Mutating a minibinder against a Cytophagales phosphoesterase

The target is a phosphoesterase from Cytophagales, possibly a single domain of it: MKVGIISDTHNYLSKKTIKYLSECDEIWHAGDIGTIDILNRLEKISYTRAVYGNIDGDLLRREIKEYVVFKIKKIKVLMIHIAGRIESYNSKTRDLIKENKPDLLVCGHSHILKVSRDNKFNLLHINPGAAGNVGFHREKTIIRFDINNEKIQNMQVVKLDK

The starting design is a 75-residue minibinder: MRRVRVRIIEVDRDPDGRRIIRFLVFDGQLLVLEVRDDDDGVPTFTLNVDFSPKSPQFEILAKLIKIFLEEERRR

Modelled complex:
Amino acid sequence: MKVGIISDTHNYLSKKTIKYLSECDEIWHAGDIGTIDILNRLEKISYTRAVYGNIDGDLLRREIKEYVVFKIKKIKVLMIHIAGRIESYNSKTRDLIKENKPDLLVCGHSHILKVSRDNKFNLLHINPGAAGNVGFHREKTIIRFDINNEKIQNMQVVKLDK
Amino acid sequence: MRRVRVRIIEVDRDPDGRRIIRFLVFDGQLLVLEVRDDDDGVPTFTLNVDFSPKSPQFEILAKLIKIFLEEERRR
Repeated sequence: MKVGIISDTHNYLSKKTIKYLSECDEIWHAGDIGTIDILNRLEKISYTRAVYGNIDGDLLRREIKEYVVFKIKKIKVLMIHIAGRIESYNSKTRDLIKENKPDLLVCGHSHILKVSRDNKFNLLHINPGAAGNVGFHREKTIIRFDINNEKIQNMQVVKLDK
Repeated sequence: MRRVRVRIIEVDRDPDGRRIIRFLVFDGQLLVLEVRDDDDGVPTFTLNVDFSPKSPQFEILAKLIKIFLEEERRR
């Protein structure tokens, strides 16, 4: 199973982004989508899991949740847009981590690409970076990888621009 | 220990002339990071992983990507 992780599109979804996501079995959007149109376009590509972020309006907040917890094969995922700093986290994220014991935490908000072990909570912390034009990030990125049972295979960082 | 030792083991091109760079990474294990240009000449980074989310090797990927992106900005 191939997963594409995208965040912080801020109402921008390029043809290149769509090309790389079209190879994925699932798309995970970690928030700050922009408008419902972006979500609908992603859903036309593949099965999409999404959370809303701080810039997302009422229509999106009615359609999707602030966080999701789900399991793919033997990997449990918590996805939440605003998680706080790795290991310390905000109080809501810490409570969700303790309650759910996820293997994978997926977040956005900072626009900073990050893939790091969290040894305090024994999870993999992922922020795919921002895929949109809004913000101070210099690179637009997404992350893709394969899931096979309890393992992640062939993790890619895809740079969307030069 | 946070030392990551990196050696470029191969610089090659695919049939279309796109750059392929393979890095050998030393962190208690031998890992290969592949950097390939896509059709637009933009690099994609692949770590040939087959690990659980608990594996420490994922910290290496983030560091290598950061280093490489900083070097690409200088060019």

The site centers on the target's C-terminal stretch, roughly I152 to K159. The binder's fourth strand and the following loop run alongside it, pairing backbone to backbone. The binder's helix lies over hydrophobic target residues, including V115, L124, M155 and V157, while binder D38 and D39 form salt bridges with target K16 and K19.

Every structure and binding outcome here comes from computation, not from experiment. Each design adds mutations to the incumbent, the best binder so far, and is compared with it.

1. What happens when L47N, P53L and R73M go in together? In the binder, strand residue L47 pairs its backbone with target M155, loop residue P53 rests against target I75, D103 and I152, and helix residue R73 forms a salt bridge with target E139. Result: predicted affinity is lower, and the starting design stays. No reliable binding mode emerges, so the cause is unclear. Losing the proline's rigidity is one candidate, but the mutations cannot be separated.

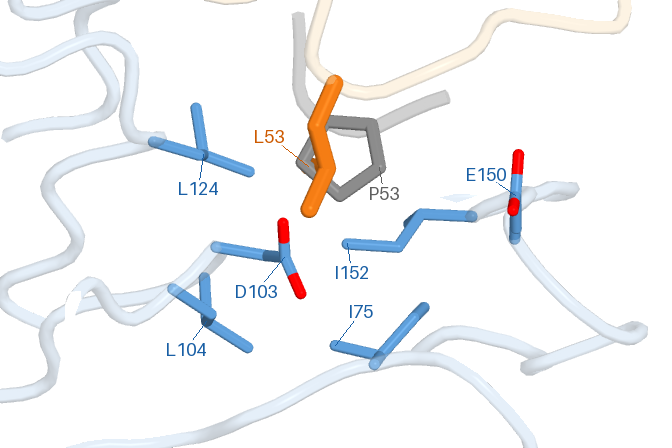
P53L near target I75, D103 and I152, with the old side chain in gray, the new one in orange and target residues in blue. Each close-up shows one of several predicted models, with close polar atoms joined by dashes; some don't hold up in repeat predictions, and the text doesn't count them.

2. How do L47A and K54R fare? Binder L47 hydrogen-bonds to target M155 through its backbone, and K54, in the loop before the helix, leans on target N122. Result: this pair has higher predicted affinity and becomes the incumbent. A47 keeps the backbone bond, which needs no large side chain. R54 adds a salt bridge to target D103 and a hydrogen bond to the backbone of target N122. Arginine's broad charged tip plausibly suits this polar spot, though either mutation could be responsible.

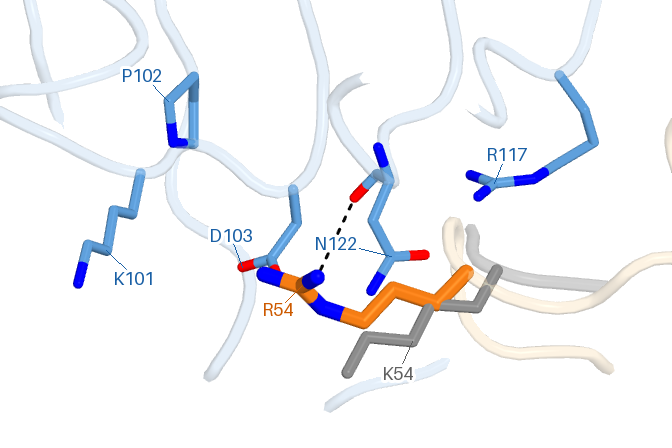
K54R with target D103, R117 and N122.

3. What about V49G with L69F? In the binder's loop, V49 touches target Q153 and bonds to the backbone of target N154. On the helix, L69 contacts target L113. Result: predicted affinity is much lower, so design 2 stays. The binder finds no convincing placement. Glycine loosens a loop and phenylalanine demands more room, but there are no contacts to show whether either matters.

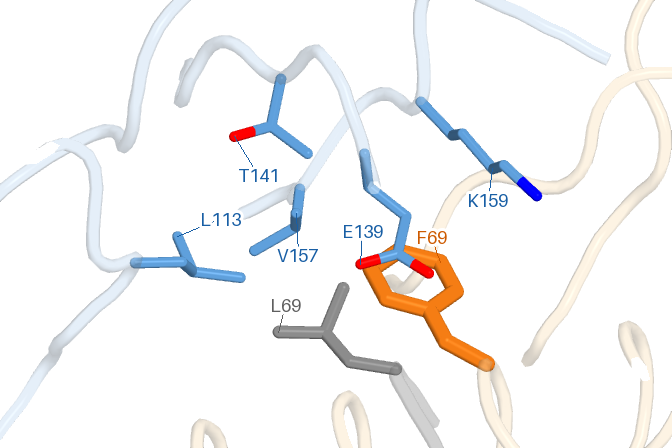
L69F among target L113, E139, T141 and K159.

4. What does A62L do? This small residue on the binder's helix only grazes target V115 and S116. Result: the mutation leaves predicted affinity far lower and is dropped. The complex can no longer be modelled with confidence. The likely explanation is that the helix lies too close to the target here to fit a leucine.

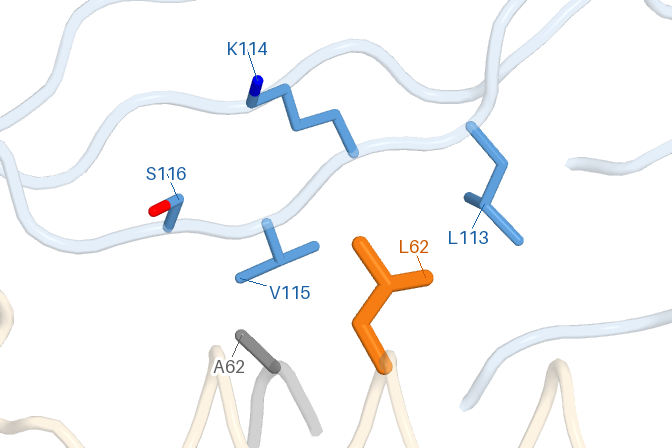
A62L beside target V115 and S116.

5. Where do V49G, D50E and L61F lead? Binder V49 bonds to the backbone of target N154, its neighbor D50 hydrogen-bonds to target Q153, and helix residue L61 sits against target M155. Result: predicted affinity is much higher, and all three mutations carry forward. G49 gains a further hydrogen bond to target N154 from its backbone. The longer E50 keeps target Q153 and reaches N148 and K151, while F61 spreads across target M155, Q156 and V157. Closer loop pairing and broader hydrophobic cover may both contribute. V49G was also in design 3, so its company evidently matters.

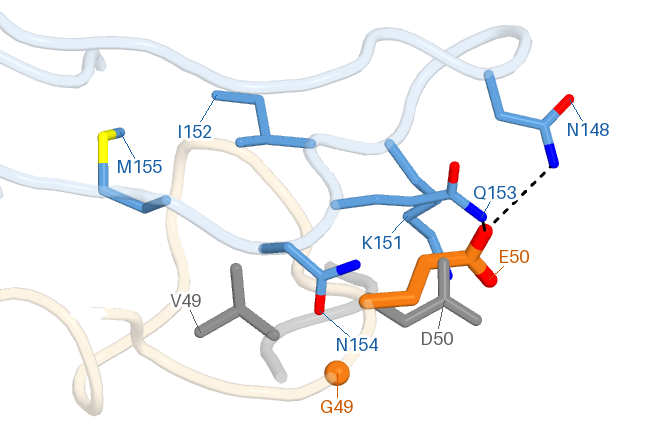
D50E and V49G with target N148, K151, Q153 and N154.

6. How does G49M compare? Binder G49 holds target N154 entirely through its own backbone. Result: design 5 remains the incumbent, because predicted affinity is far lower and no dependable pose is found. Valine was accommodated here in earlier designs, so a side chain is not forbidden. The present loop may, however, rely on glycine's backbone freedom or lack the space for a long residue.

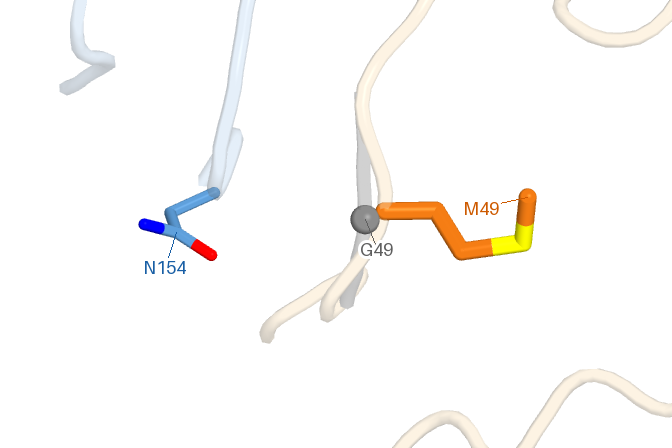
G49M next to target N154.

7. What follows from T44E and F58Q? Binder T44, on the pairing strand, contacts target Y20, Q156 and V158. Helix residue F58 nestles among target V115, L124, I152 and M155. Result: a much lower predicted affinity rules the pair out, and the binder's position becomes uncertain. Both mutations put more polar groups against largely hydrophobic surfaces, where shedding water is probably costly. Their separate shares are unknown.

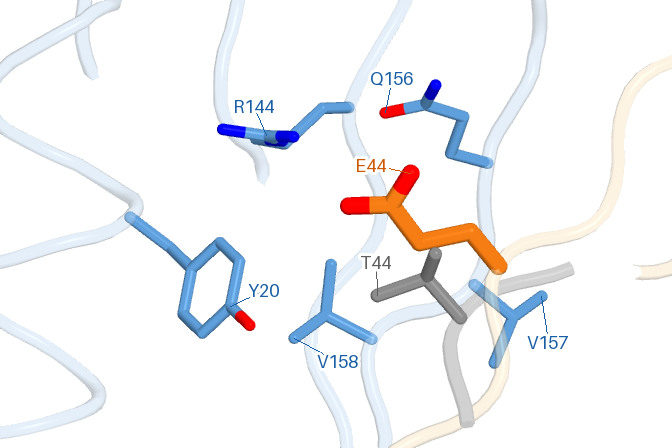
T44E facing target Y20, Q156 and V158.

8. What is the effect of P43K? Binder P43, near the start of the pairing strand, makes only slight contact with target K159. Result: predicted affinity is higher, making this the new incumbent. K43 forms a backbone-to-backbone hydrogen bond with target K159. Proline has no amide hydrogen to donate, so replacing it probably lets the strand pairing extend. No charge interaction from the lysine is evident.

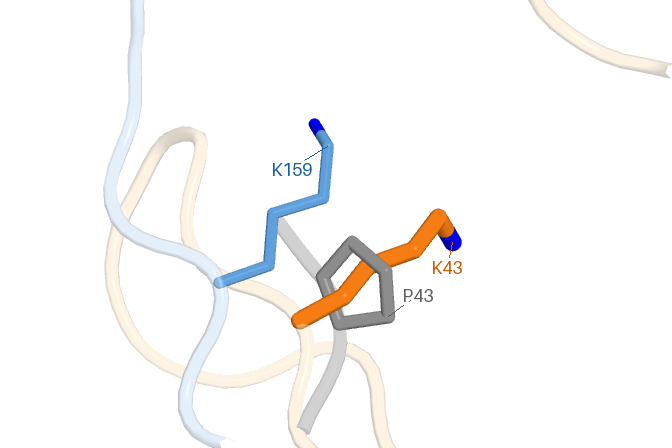
P43K alongside target K159.

9. How do E59A and R73A affect the helix's hold? Binder E59 touches target S116 and hydrogen-bonds to the backbone of target R117. Binder R73 lies against target R138, which is also positive. Result: predicted affinity is essentially unchanged, and design 8 stays. A59 makes no lasting contact, and A73 only brushes target E139. Either these side chains contribute little, or relief from charge repulsion offsets the lost contacts.

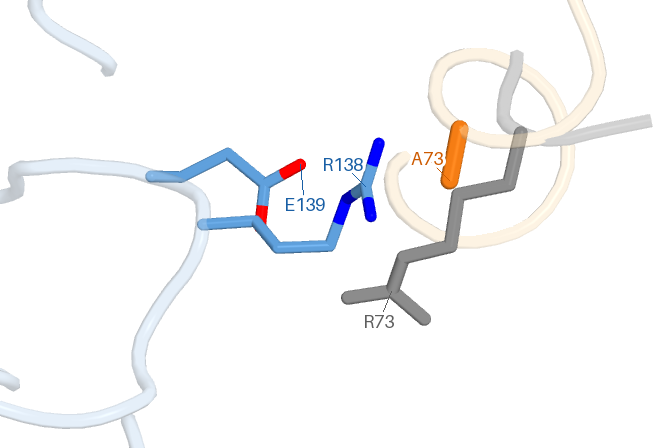
R73A near target R138 and E139.

10. What comes of N48H and R54K? Binder loop residue N48 hardly meets target N154. Binder R54 forms a salt bridge with target D103 and hydrogen bonds with target R117 and N122. Result: the two designs are about level in predicted affinity, so the incumbent holds. H48 stays peripheral. K54 loses the hydrogen bonds to target N122 but keeps the salt bridge and the bond to R117. Either positive residue seems to serve, which cautions against crediting arginine alone for design 2.

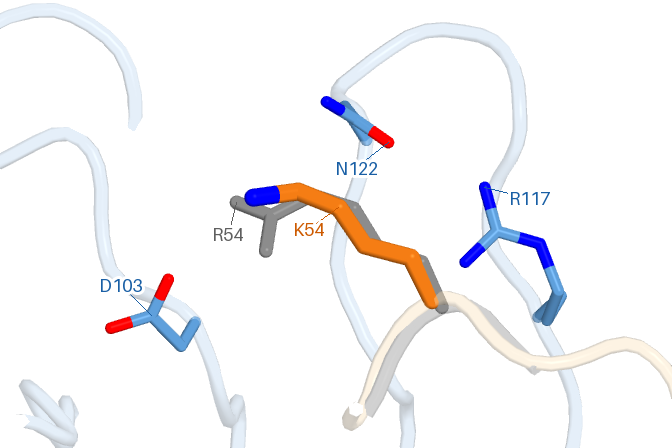
R54K with target D103, R117 and N122.

11. What does P53S change? This proline, in the binder's loop leading to the helix, rests on target D103 and L104. Result: predicted affinity is much lower, with no well-defined pose, and the proline stays. Its ring probably fixes the loop's shape as well as providing nonpolar contact. That would also fit design 1, where leucine replaced it alongside other mutations.

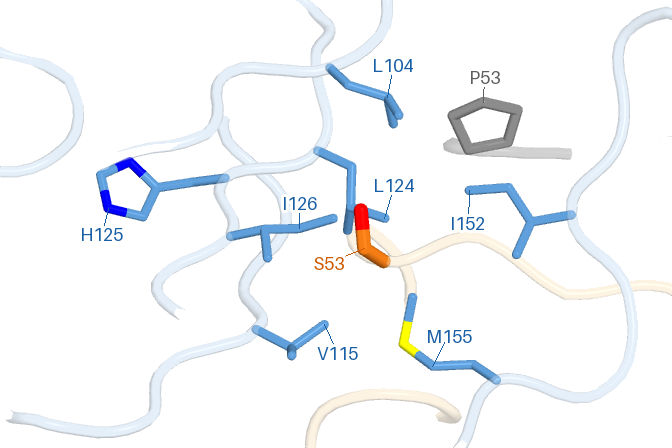
P53S overlaid on the incumbent's pose, with target L104, L124 and I152.

12. How does K43Y play out? Binder K43 pairs with target K159 through the backbone. Result: tyrosine gives far lower predicted affinity and is not kept. The binder shifts, and Y43 bonds to the backbone of target V157 while its contact with K159 becomes simple packing. Binder D38 loses target Y20, and T44 loses target V158. An available amide hydrogen is apparently not enough: the ring may favor a different strand alignment.

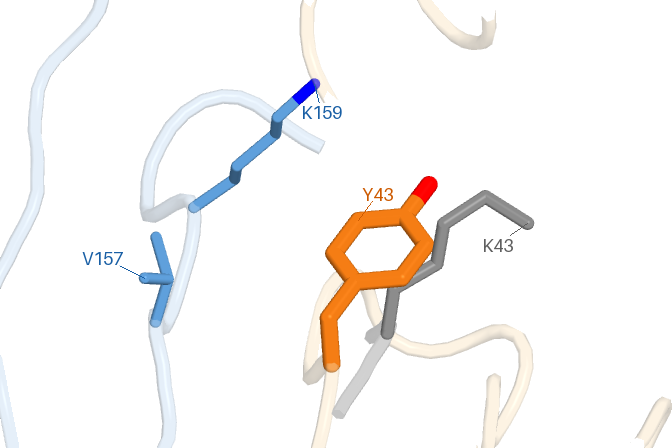
K43Y with the two binders overlaid, beside target V157 and K159.

13. What about G49L with R73L? Binder G49 hydrogen-bonds to target N154, and R73 sits against target R138. Result: predicted affinity is again much lower, leaving design 8 in place. L49 keeps the backbone pairing but loses glycine's additional bond to target N154, and binder E50 lets go of target N148. L73 has no persistent contact. Given designs 6 and 9, a disturbed loop at position 49 is the likelier cause, though it is not isolated here.

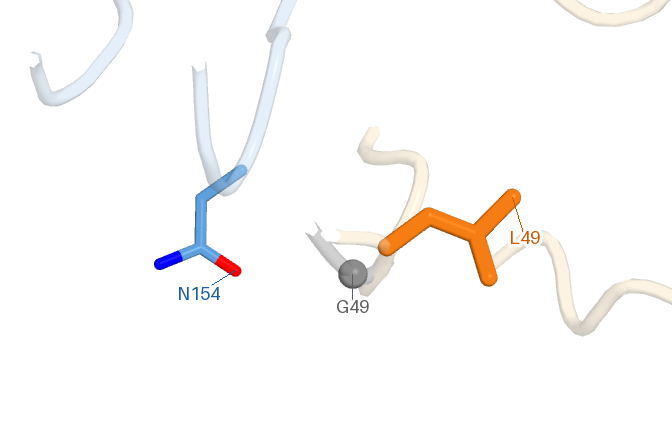
G49L next to target N154.

14. How does L69F fare alone? In the incumbent, binder L69 lies against target E139 and K159. Result: predicted affinity is higher, and this design takes over. F69 keeps both neighbors and also reaches target L113 and T141, suggesting that the ring fills this patch more completely. Both mutations from design 3 now sit in the incumbent, so a poor combination need not condemn its parts in another background.

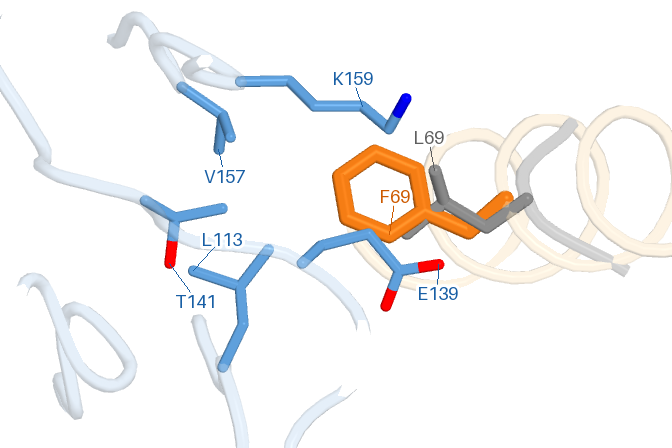
L69F among target L113, E139, T141 and K159.

15. What happens with F58A? The binder's F58 ring contacts target V115, L124, I152 and M155. Result: predicted affinity comes out far lower, so design 14 stays. A58 only skims target R117 and L124. Binder F51 picks up contact with target I152 and M155, evidently without making up the difference. This points to F58 as a hydrophobic anchor, consistent with design 7.

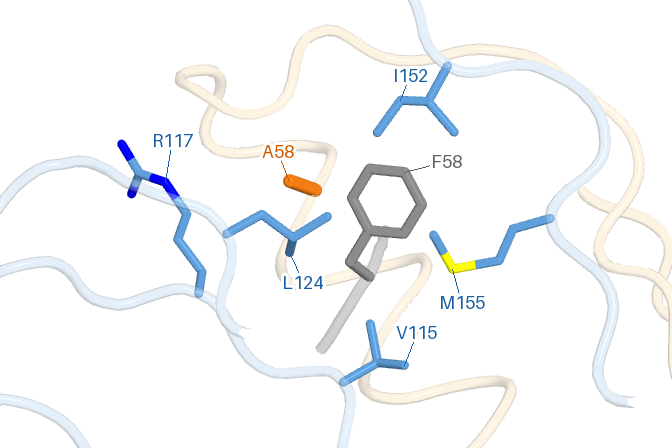
F58A with target V115, L124, I152 and M155.

16. What do V42K and F61E bring? Binder strand residue V42 touches target Y20 and L160, and helix residue F61 covers target M155 and V157. Result: the pair is discarded, with much lower predicted affinity and no trustworthy pose. Both mutations put charge where nonpolar surfaces met, and the lysine would also be near target K16. Either could plausibly disrupt the interface.

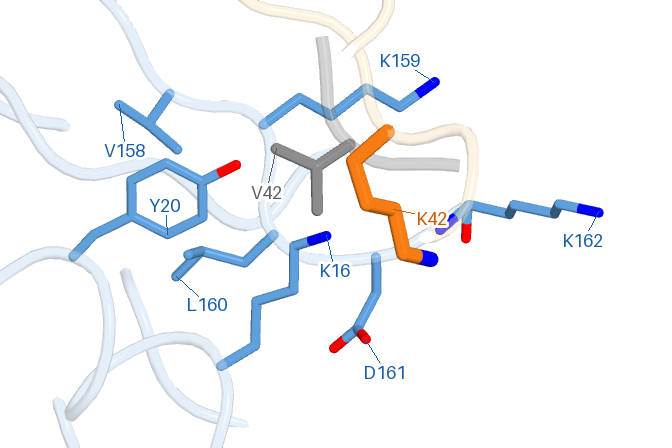
V42K near target K16, Y20 and L160.

17. How do I21F, E59S and E72D compare? Binder I21, on the second strand, has no consistent target contact. On the helix, E59 leans on target R117 and E72 forms a salt bridge with target K159. Result: predicted affinity is lower, and the incumbent is retained. F21 stays out of contact, S59 hydrogen-bonds to the backbone of target R117, and D72 keeps the salt bridge. These contacts do not explain the decline.

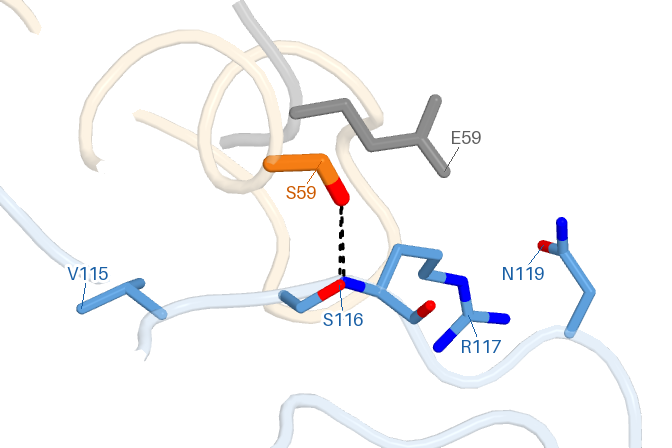
E59S near target S116 and R117.

The overall best is design 14, whose predicted affinity is much higher than the starting design's and whose interface is confidently modelled. It carries P43K, L47A, V49G, D50E, K54R, L61F and L69F.

Its sequence is: MRRVRVRIIEVDRDPDGRRIIRFLVFDGQLLVLEVRDDDDGVKTFTANGEFSPRSPQFEIFAKLIKIFFEEERRR

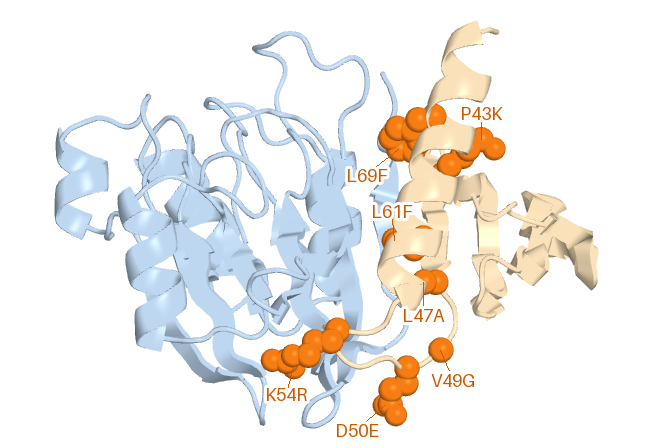
The final complex, with the target in pale blue, the binder in pale orange and the mutated side chains as orange spheres.

For this target, the predictions favor continuous backbone pairing along target I152 to K159, supplied by binder positions 43, 45, 47, 49 and 51. Lysine is preferred to proline or tyrosine at 43, and alanine suffices at 47. In the binder's loop they favor glycine at 49 and proline at 53. Glutamate at 50 suits target N148 and Q153, though it was never tested alone, and arginine or lysine at 54 meets target D103.

On the binder's helix, the predictions favor phenylalanine at 58 against target V115, L124, I152 and M155, and at 69 against target L113 and T141. A hydrophobic residue at 61 covers target M155, while the side chains at 59 and 73 appear to matter less. The things to avoid are bulk at binder positions 49 and 62, a small side chain at 58 and, on the evidence of paired mutations only, charged or strongly polar replacements at 42, 44, 58 and 61.